Biochemist: The target is serine/threonine-protein phosphatase 1 from Sphingomonadales: MLGLSRNRVKTAQTAAGERVYAIGDVHGCHALLRRLIEMIVEDCERGPRDFDHMRIIFLGDLIDRGPSSGACLQLVHDLVAESGSELILGNHEDMMLESIRGNPAAQRAWLANGGDATLYSYGVSPPSSGEDSFDFADRLARAVPEHIVGLLETAATQASSGDYLFVHAGVRPGVPLKQQDPLDLYSIREEFTHSADWHGAMVVHGHSMVDDVEVYPNRIACDTGAYRTGKLSCICVQDRDLYALTT

The starting minibinder is: MIAGNNNGRPLTPEDWETVRLYIRLFFPMLMGAQRRAARRGEPMSEIDQARLRQMLALIEELLRNRPP

Modelled complex:
């Protein structure tokens, strides 16, 4: 009986002629971010130039916890504007946007999740007891440059290349990729990471921390916890080849 | 950081390091775009042409103003 066991290892493949560097969670680690970008440049200078299109995709969570959220946002803004690099929205950027919009639940969630570090980087005091959410939002909006707000407002929730899908957090198993809820794309956790399902793509993601970049049959985990470990990582993919760069 | 983002202030040595980083990063991206356009017998997109012009201007300015 032939076909009892079939090797289902599909080596994921980028779109023809594309090389993609996908960068995991940064969380305010501006010095590590600059170093990783230098390593990407050095990698491009050393390796074969057998691609037609190079893409850098930031997988989100540029802010909070670490010391230099504002500098990270400015650097990524400049790369998006100047080079066509791509920013994927993380849950921390969503909380910041909703806080600027005056959403009191988002303000509480953001501050509970390290948003104070981002406030500090912009010279903004935390909300005082009893401060109206729109008054805090107004102080925040005056401190955060309009072009930074624009960067966050225009961030995508996903990107793709061939068999690869790039998202901040993951996808909901059993839901077609074209029907995914954006909230899941930037916030899902164990329901995604514990699934062995083939999602219809090789999912490259951050959000759920690992010690080193890990490649699974259905996903690649890129959040190496830079603000705790000093390790900021990206995955490089081109055709069927893949490897990681880590600071 | 340079032509579009310096807000008219003089560039510091740190700004020039950032410009060098952008030039080194932009170059492989723009060469890929140029190769794609050539393969199709088409000009580069207006966006990519603008990025190329900006990169060339930054390179020229860097060469004129090399820090010690």
């Amino acid at each position: 009986m032939l076909g009892l066991s079939r090797n289902r290892v599909k080596t994921a493949q980028t779109a023809a002629g594309e090389r993609v560097y996908a960068i995991g969670d940064v969380h305010g680690c501006h010095a590590l971010l600059r170093r990783l970008i230098e390593m990407i440049v050095e990698d491009c200078e050393r390796g074969p130039r057998d691609f037609d299109h190079m893409r850098i995709i930031f997988l989100g969570d540029l802010i909070d916890r670490g010391p230099s959220s504002g500098a990270c946002l400015q650097l990524v803004h400049d790369l998006v504007a100047e080079s066509g690099s791509e920013l994927i929205l993380g849950n921390h950027e969503d909380m910041m946007l909703e806080s600027i919009r005056g959403n009191p639940a988002a303000q509480r969630a953001w501050l509970a999740n390290g948003g104070d570090a981002t406030l500090y980087s912009y010279g903004v005091s935390p909300p005082s007891s009893g401060e109206d959410s729109f008054d805090f939002a107004d102080r925040l909006a005056r401190a955060v440059p309009e072009h930074i707000v624009g960067l966050l407002e225009t961030a995508a929730t996903q990107a793709s290349s061939g068999d690869y899908l790039f998202v901040h957090a993951g996808v909901r198993p059993g839901v077609p990729l074209k029907q995914q809820d954006p909230l899941d794309l930037y916030s899902i956790r164990e329901e995604f990471t514990h699934s062995a399902d083939w999602h219809g793509a090789m999912v490259v993601h951050g959000h759920s921390m690992v010690d080193d970049v890990e490649v699974y049959p259905n996903r690649i985990a890129c959040d190496t916890g830079a603000y705790r470990t000093g390790k900021l990582s990206c995955i490089c993919v081109q055709d069927r080849d893949l490897y990681a760069l880590t600071t | 950081m340079i032509a579009g983002n310096n807000n008219g202030r003089p560039l510091t040595p740190e700004d020039w390091e950032t410009v060098r980083l952008y030039i080194r990063l932009f170059f492989p991206m723009l060469m890929g775009a140029q190769r794609r356009a050539a393969r199709r017998g088409e000009p580069m997109s207006e966006i990519d042409q603008a990025r190329l012009r900006q990169m060339l201007a930054l390179i020229e300015e860097l060469l004129r103003n090399r820090p010690p």

Structural biologist: All structures and binding changes here are computed predictions, not measurements.

Biochemist: What happens with binder Tyr22 to Phe, in the first helix?

Structural biologist: It ranks better and becomes the template, the design to beat. The starting binder has no reliable pose, whereas Phe22 rests against the target's Leu75, Asp78 and Leu79. Dropping the hydroxyl probably suits those leucines.

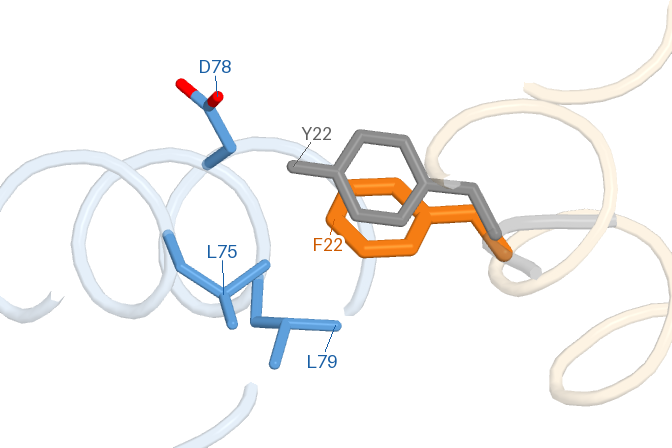
Binder Tyr22 to Phe near target Leu75, Asp78 and Leu79, with the old side chain gray, the new one orange and target residues blue. Dashes in these pictures mark polar contacts in a single prediction; the discussion ignores those that don't recur across predictions.

Biochemist: And Arg24 to Glu, in the same helix?

Structural biologist: That is predicted to destabilize the complex greatly. Arg24 lies against target Val41 and forms a salt bridge with Glu45. Glutamate would bring like charges together, which may be why no dependable pose emerges.

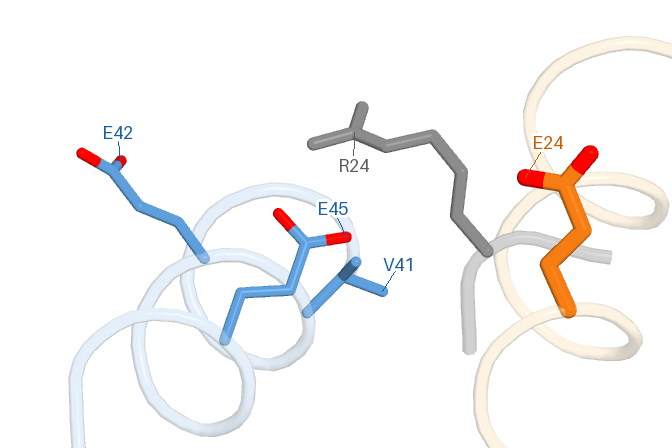
Binder Arg24 to Glu near target Val41, Glu42 and Glu45.

Biochemist: What about Gln54 to Ala, in the second helix?

Structural biologist: The ranking is essentially unchanged, so the template stays. Glutamine only grazes target Ala81 and Glu82, and alanine makes no lasting contact, so there seems little to lose.

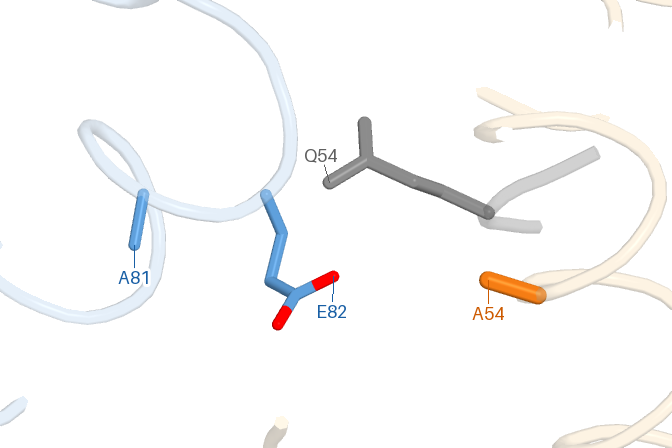
Binder Gln54 to Ala near target Ala81 and Glu82.

Biochemist: Further along that helix, Leu58 to His?

Structural biologist: This candidate ranks about level and is not kept. Histidine reaches target Glu82, where leucine had no steady partner, and the pose shifts. Binder Arg24 gains a salt bridge to target Glu42, but binder Leu25 leaves target Met54 and Ile56. With other contacts also traded, gains and losses may cancel.

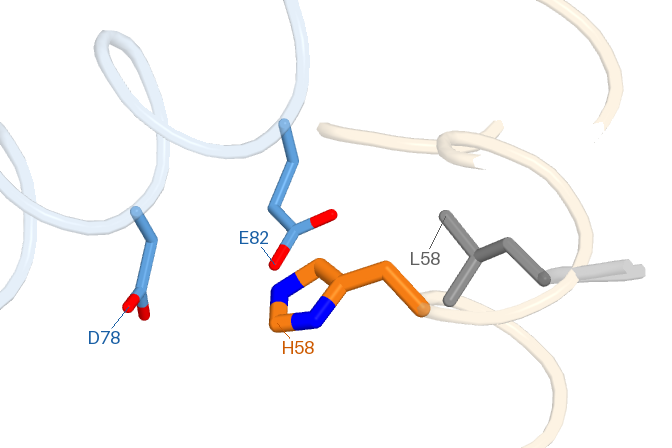
Binder Leu58 to His near target Asp78 and Glu82.

Biochemist: How does Arg35 to Gly fare?

Structural biologist: It makes no appreciable difference to the ranking, and Arg35 stays. Neither residue keeps contact with the target from this first-helix position.

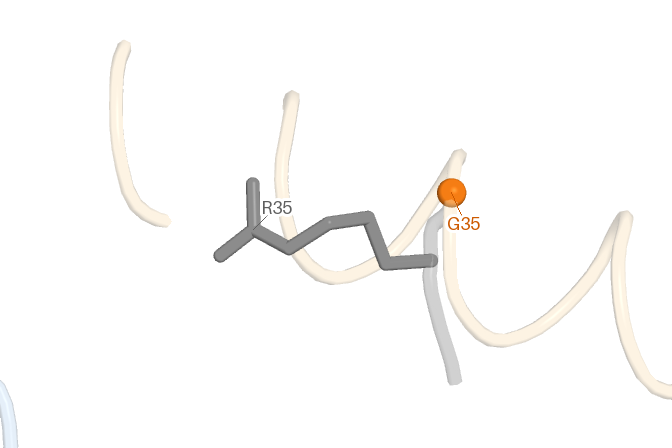
Binder Arg35 to Gly, with the old binder laid onto the new pose and no target residue close enough to draw.

Biochemist: And Leu21 to Phe?

Structural biologist: It ranks far worse. Leu21, in the first helix, nestles against target Ile37 and Glu38, while the phenylalanine candidate cannot be placed reliably. The rigid ring may be too bulky against that target helix.

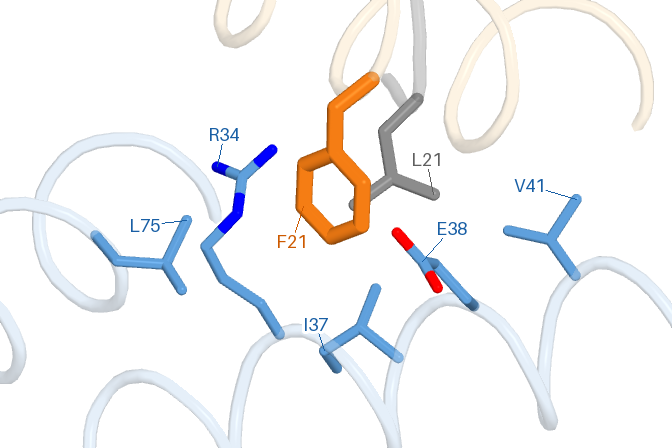
Binder Leu21 to Phe near target Arg34, Ile37, Glu38, Val41 and Leu75.

Biochemist: What about Arg24 to Glu, Phe26 to Tyr and Arg40 to Leu together?

Structural biologist: These first-helix replacements are predicted to destabilize the complex severely, leaving its pose uncertain. In the template, Arg24 pairs with target Glu45, Phe26 contacts target Leu79, Glu82 and Ser83, and Arg40 has no regular partner. Glu24 alone already costs heavily, so the other two cannot be judged.

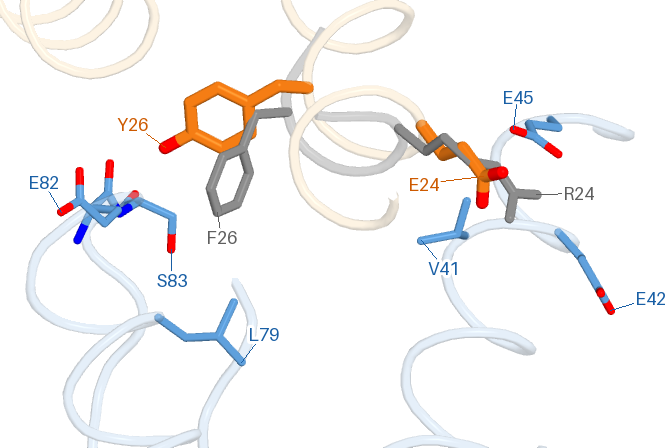
Binder Phe26 to Tyr and Arg24 to Glu, laid onto the earlier design's pose, near target Val41, Glu42, Glu45, Leu79, Glu82 and Ser83.

Biochemist: In the second helix, Arg51 to His?

Structural biologist: It ranks much like the template, which stays. Arginine leans on target Ser83 and histidine lets go, suggesting that contact matters little.

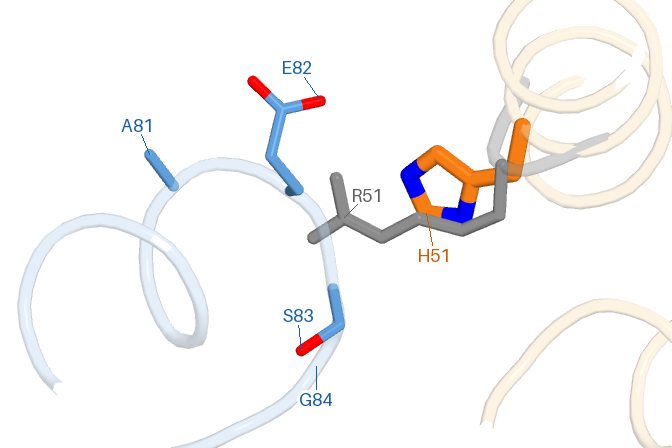
Binder Arg51 to His near target Ala81, Glu82, Ser83 and Gly84.

Biochemist: And Arg51 to Lys?

Structural biologist: The ranking hardly moves, and Arg51 remains. Lysine just brushes target Glu82 and Ser83, and binder Phe26 loses target Leu79. With or without a firm positive charge, position 51 seems tolerant.

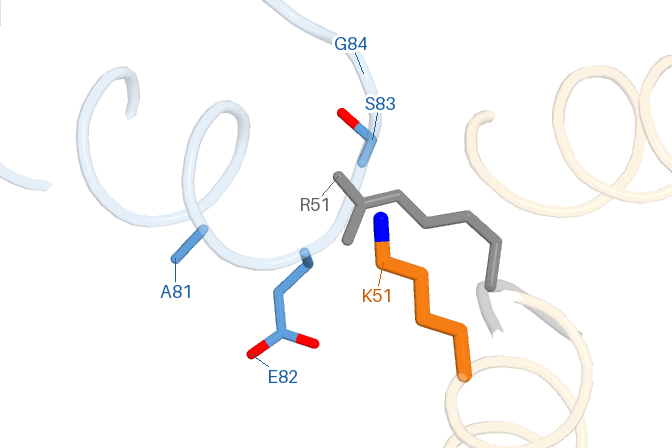
Binder Arg51 to Lys near target Ala81, Glu82, Ser83 and Gly84.

Biochemist: What do Arg24 to Ile, Leu25 to Tyr and Arg36 to Tyr do together?

Structural biologist: The candidate ranks far worse and has no convincing pose. It removes two first-helix salt bridges, from Arg24 to target Glu45 and from Arg36 to target Asp52. It also puts a larger, more polar group where Leu25 meets target Val41, Met54 and Ile56. Any of these could contribute.

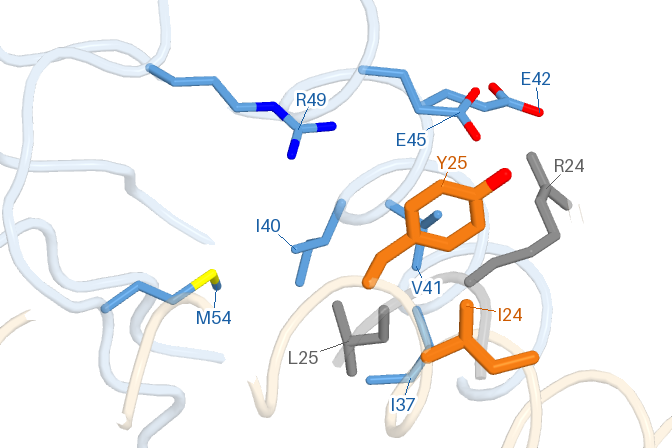
Binder Leu25 to Tyr and Arg24 to Ile near target Ile37, Ile40, Val41, Glu42, Glu45, Arg49 and Met54.

Biochemist: And Arg24 to His alone?

Structural biologist: A large destabilization of the complex is predicted, with no trustworthy pose. Histidine is shorter and mostly uncharged, so it probably cannot both cover target Val41 and pair with Glu45. Avoiding a negative charge is apparently not enough.

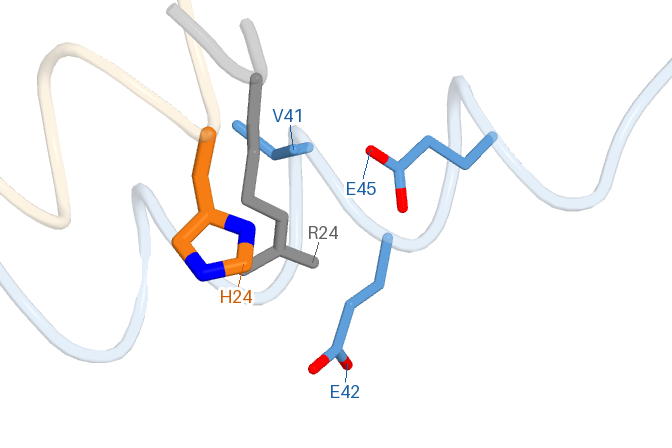
Binder Arg24 to His near target Val41, Glu42 and Glu45.

Biochemist: What about Pro28 to Ile, within the first helix?

Structural biologist: It is predicted to stabilize the complex greatly and becomes the template. Proline touches target Arg49, while isoleucine settles against Val41, Cys44 and Phe51. Covering that hydrophobic patch probably helps, as may restoring the helix's backbone NH. The pose shifts too: binder Glu14 gains a salt bridge with target Arg34 and binder Leu21 reaches Val41, although binder Leu25 and Phe26 give up some packing.

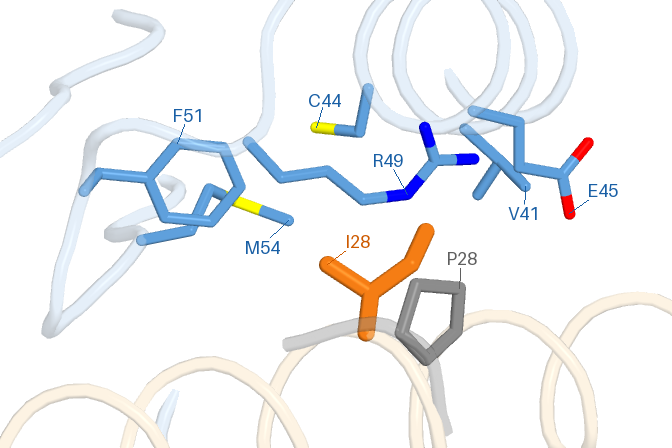
Binder Pro28 to Ile near target Val41, Cys44, Glu45, Arg49, Phe51 and Met54.

Biochemist: One helical turn along, Gly32 to Tyr?

Structural biologist: That ranks worse, so glycine stays. It only skims target Phe51 and Asp52, whereas tyrosine presses on both. Although contacts appear elsewhere, binder Ile28 loses Phe51 and binder Ala33 loses a backbone hydrogen bond to Asp52. The ring may keep this target loop from sitting close.

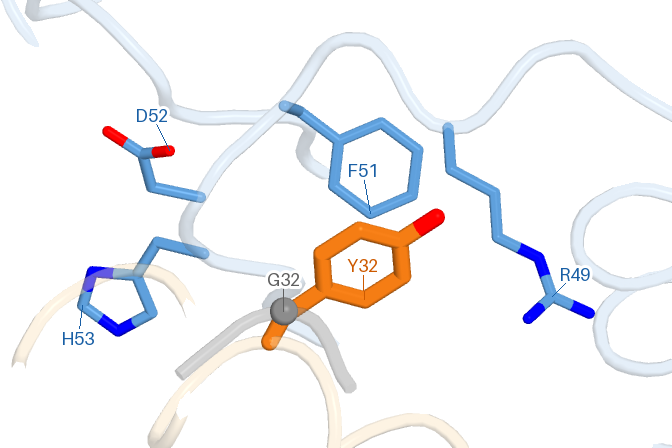
Binder Gly32 to Tyr near target Arg49, Phe51, Asp52 and His53.

Biochemist: And Ile28 to Leu?

Structural biologist: This replacement is predicted to destabilize the complex, so Ile28 stays. Leucine keeps target Val41 and Cys44 but meets Glu45 instead of Phe51, while binder Leu25 regains target Met54. Isoleucine's branching nearer the backbone seems to fit better. Of the three residues tried here, only it reaches Phe51.

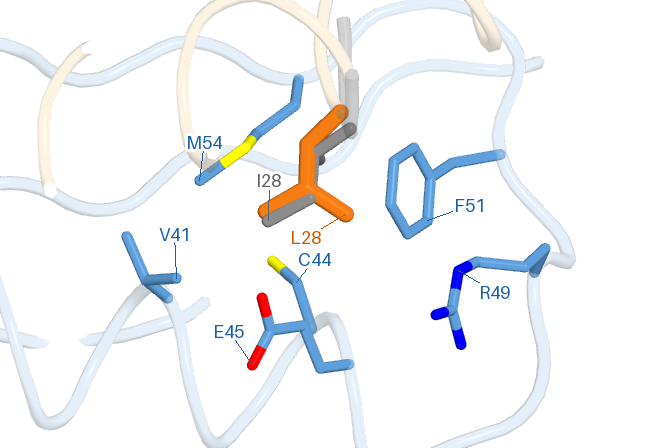
Binder Ile28 to Leu near target Val41, Cys44, Glu45, Arg49, Phe51 and Met54.

Biochemist: What about Ala3 to Gly, Met31 to Arg and Leu58 to His together?

Structural biologist: The candidate ranks better, and all three are carried forward. None of the old residues holds a steady target contact, nor does Gly3 in its loop. Arg31, in the first helix, lightly touches target Cys44, Glu45 and Arg49, and His58 lies against target Asp78 and Glu82. Binder Arg35 gains a salt bridge to target Asp50, and binder Gln54 a hydrogen bond to target Ala81's backbone, while binder Glu14 loses Arg34. No single replacement can take the credit, and His58 alone was neutral on an earlier template.

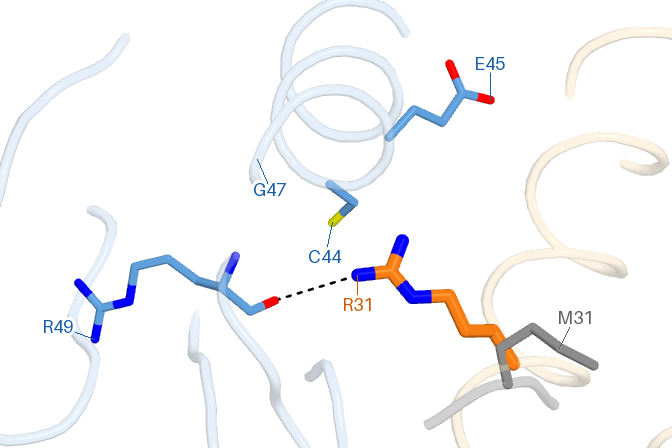
Binder Met31 to Arg near target Cys44, Glu45, Gly47 and Arg49.

Biochemist: Which design comes out best overall?

Structural biologist: That one, carrying Gly3, Phe22, Ile28, Arg31 and His58. It ranks far better than the start and has a confidently predicted interface: MIGGNNNGRPLTPEDWETVRLFIRLFFIMLRGAQRRAARRGEPMSEIDQARLRQMLAHIEELLRNRPP

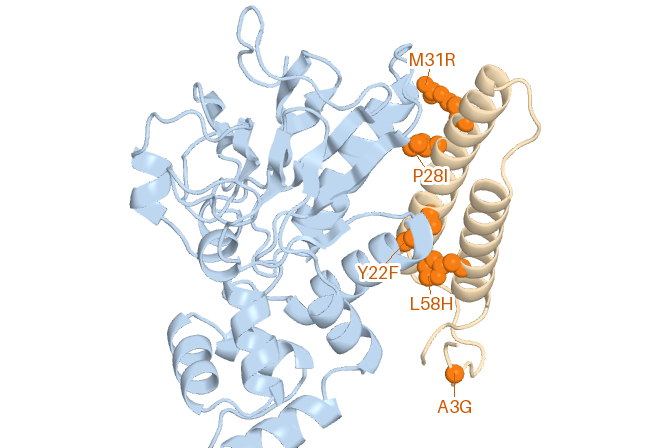
The whole final complex, with the target pale blue, the binder pale orange and side chains that differ from the start as orange spheres.

Biochemist: So what does this target want from a binder?

Structural biologist: The predictions favor a first helix with well-fitted hydrophobic side chains: Leu21 on target Ile37, Phe22 on Asp78 and Leu79, Leu25 on Val41, and Ile28 on Val41, Cys44 and Phe51.

Around them, they favor complementary charges, especially a long, positive side chain at 24, where arginine bridges target Glu38 and Glu45. Binder Arg35, Arg36 and Arg39 engage the target's acidic stretch from Asp50 to His53, and binder Glu17 and Thr18 meet target Arg34. In the second helix, Gln54, Met55 and His58 gather around target Glu82. These other contacts are less well tested, and positions 35, 54 and 58 tolerated replacement in an earlier pose.

The predictions argue against aromatic bulk at binder positions 21 and 32, tyrosine at 22, giving up arginine at 24, and proline or leucine at 28.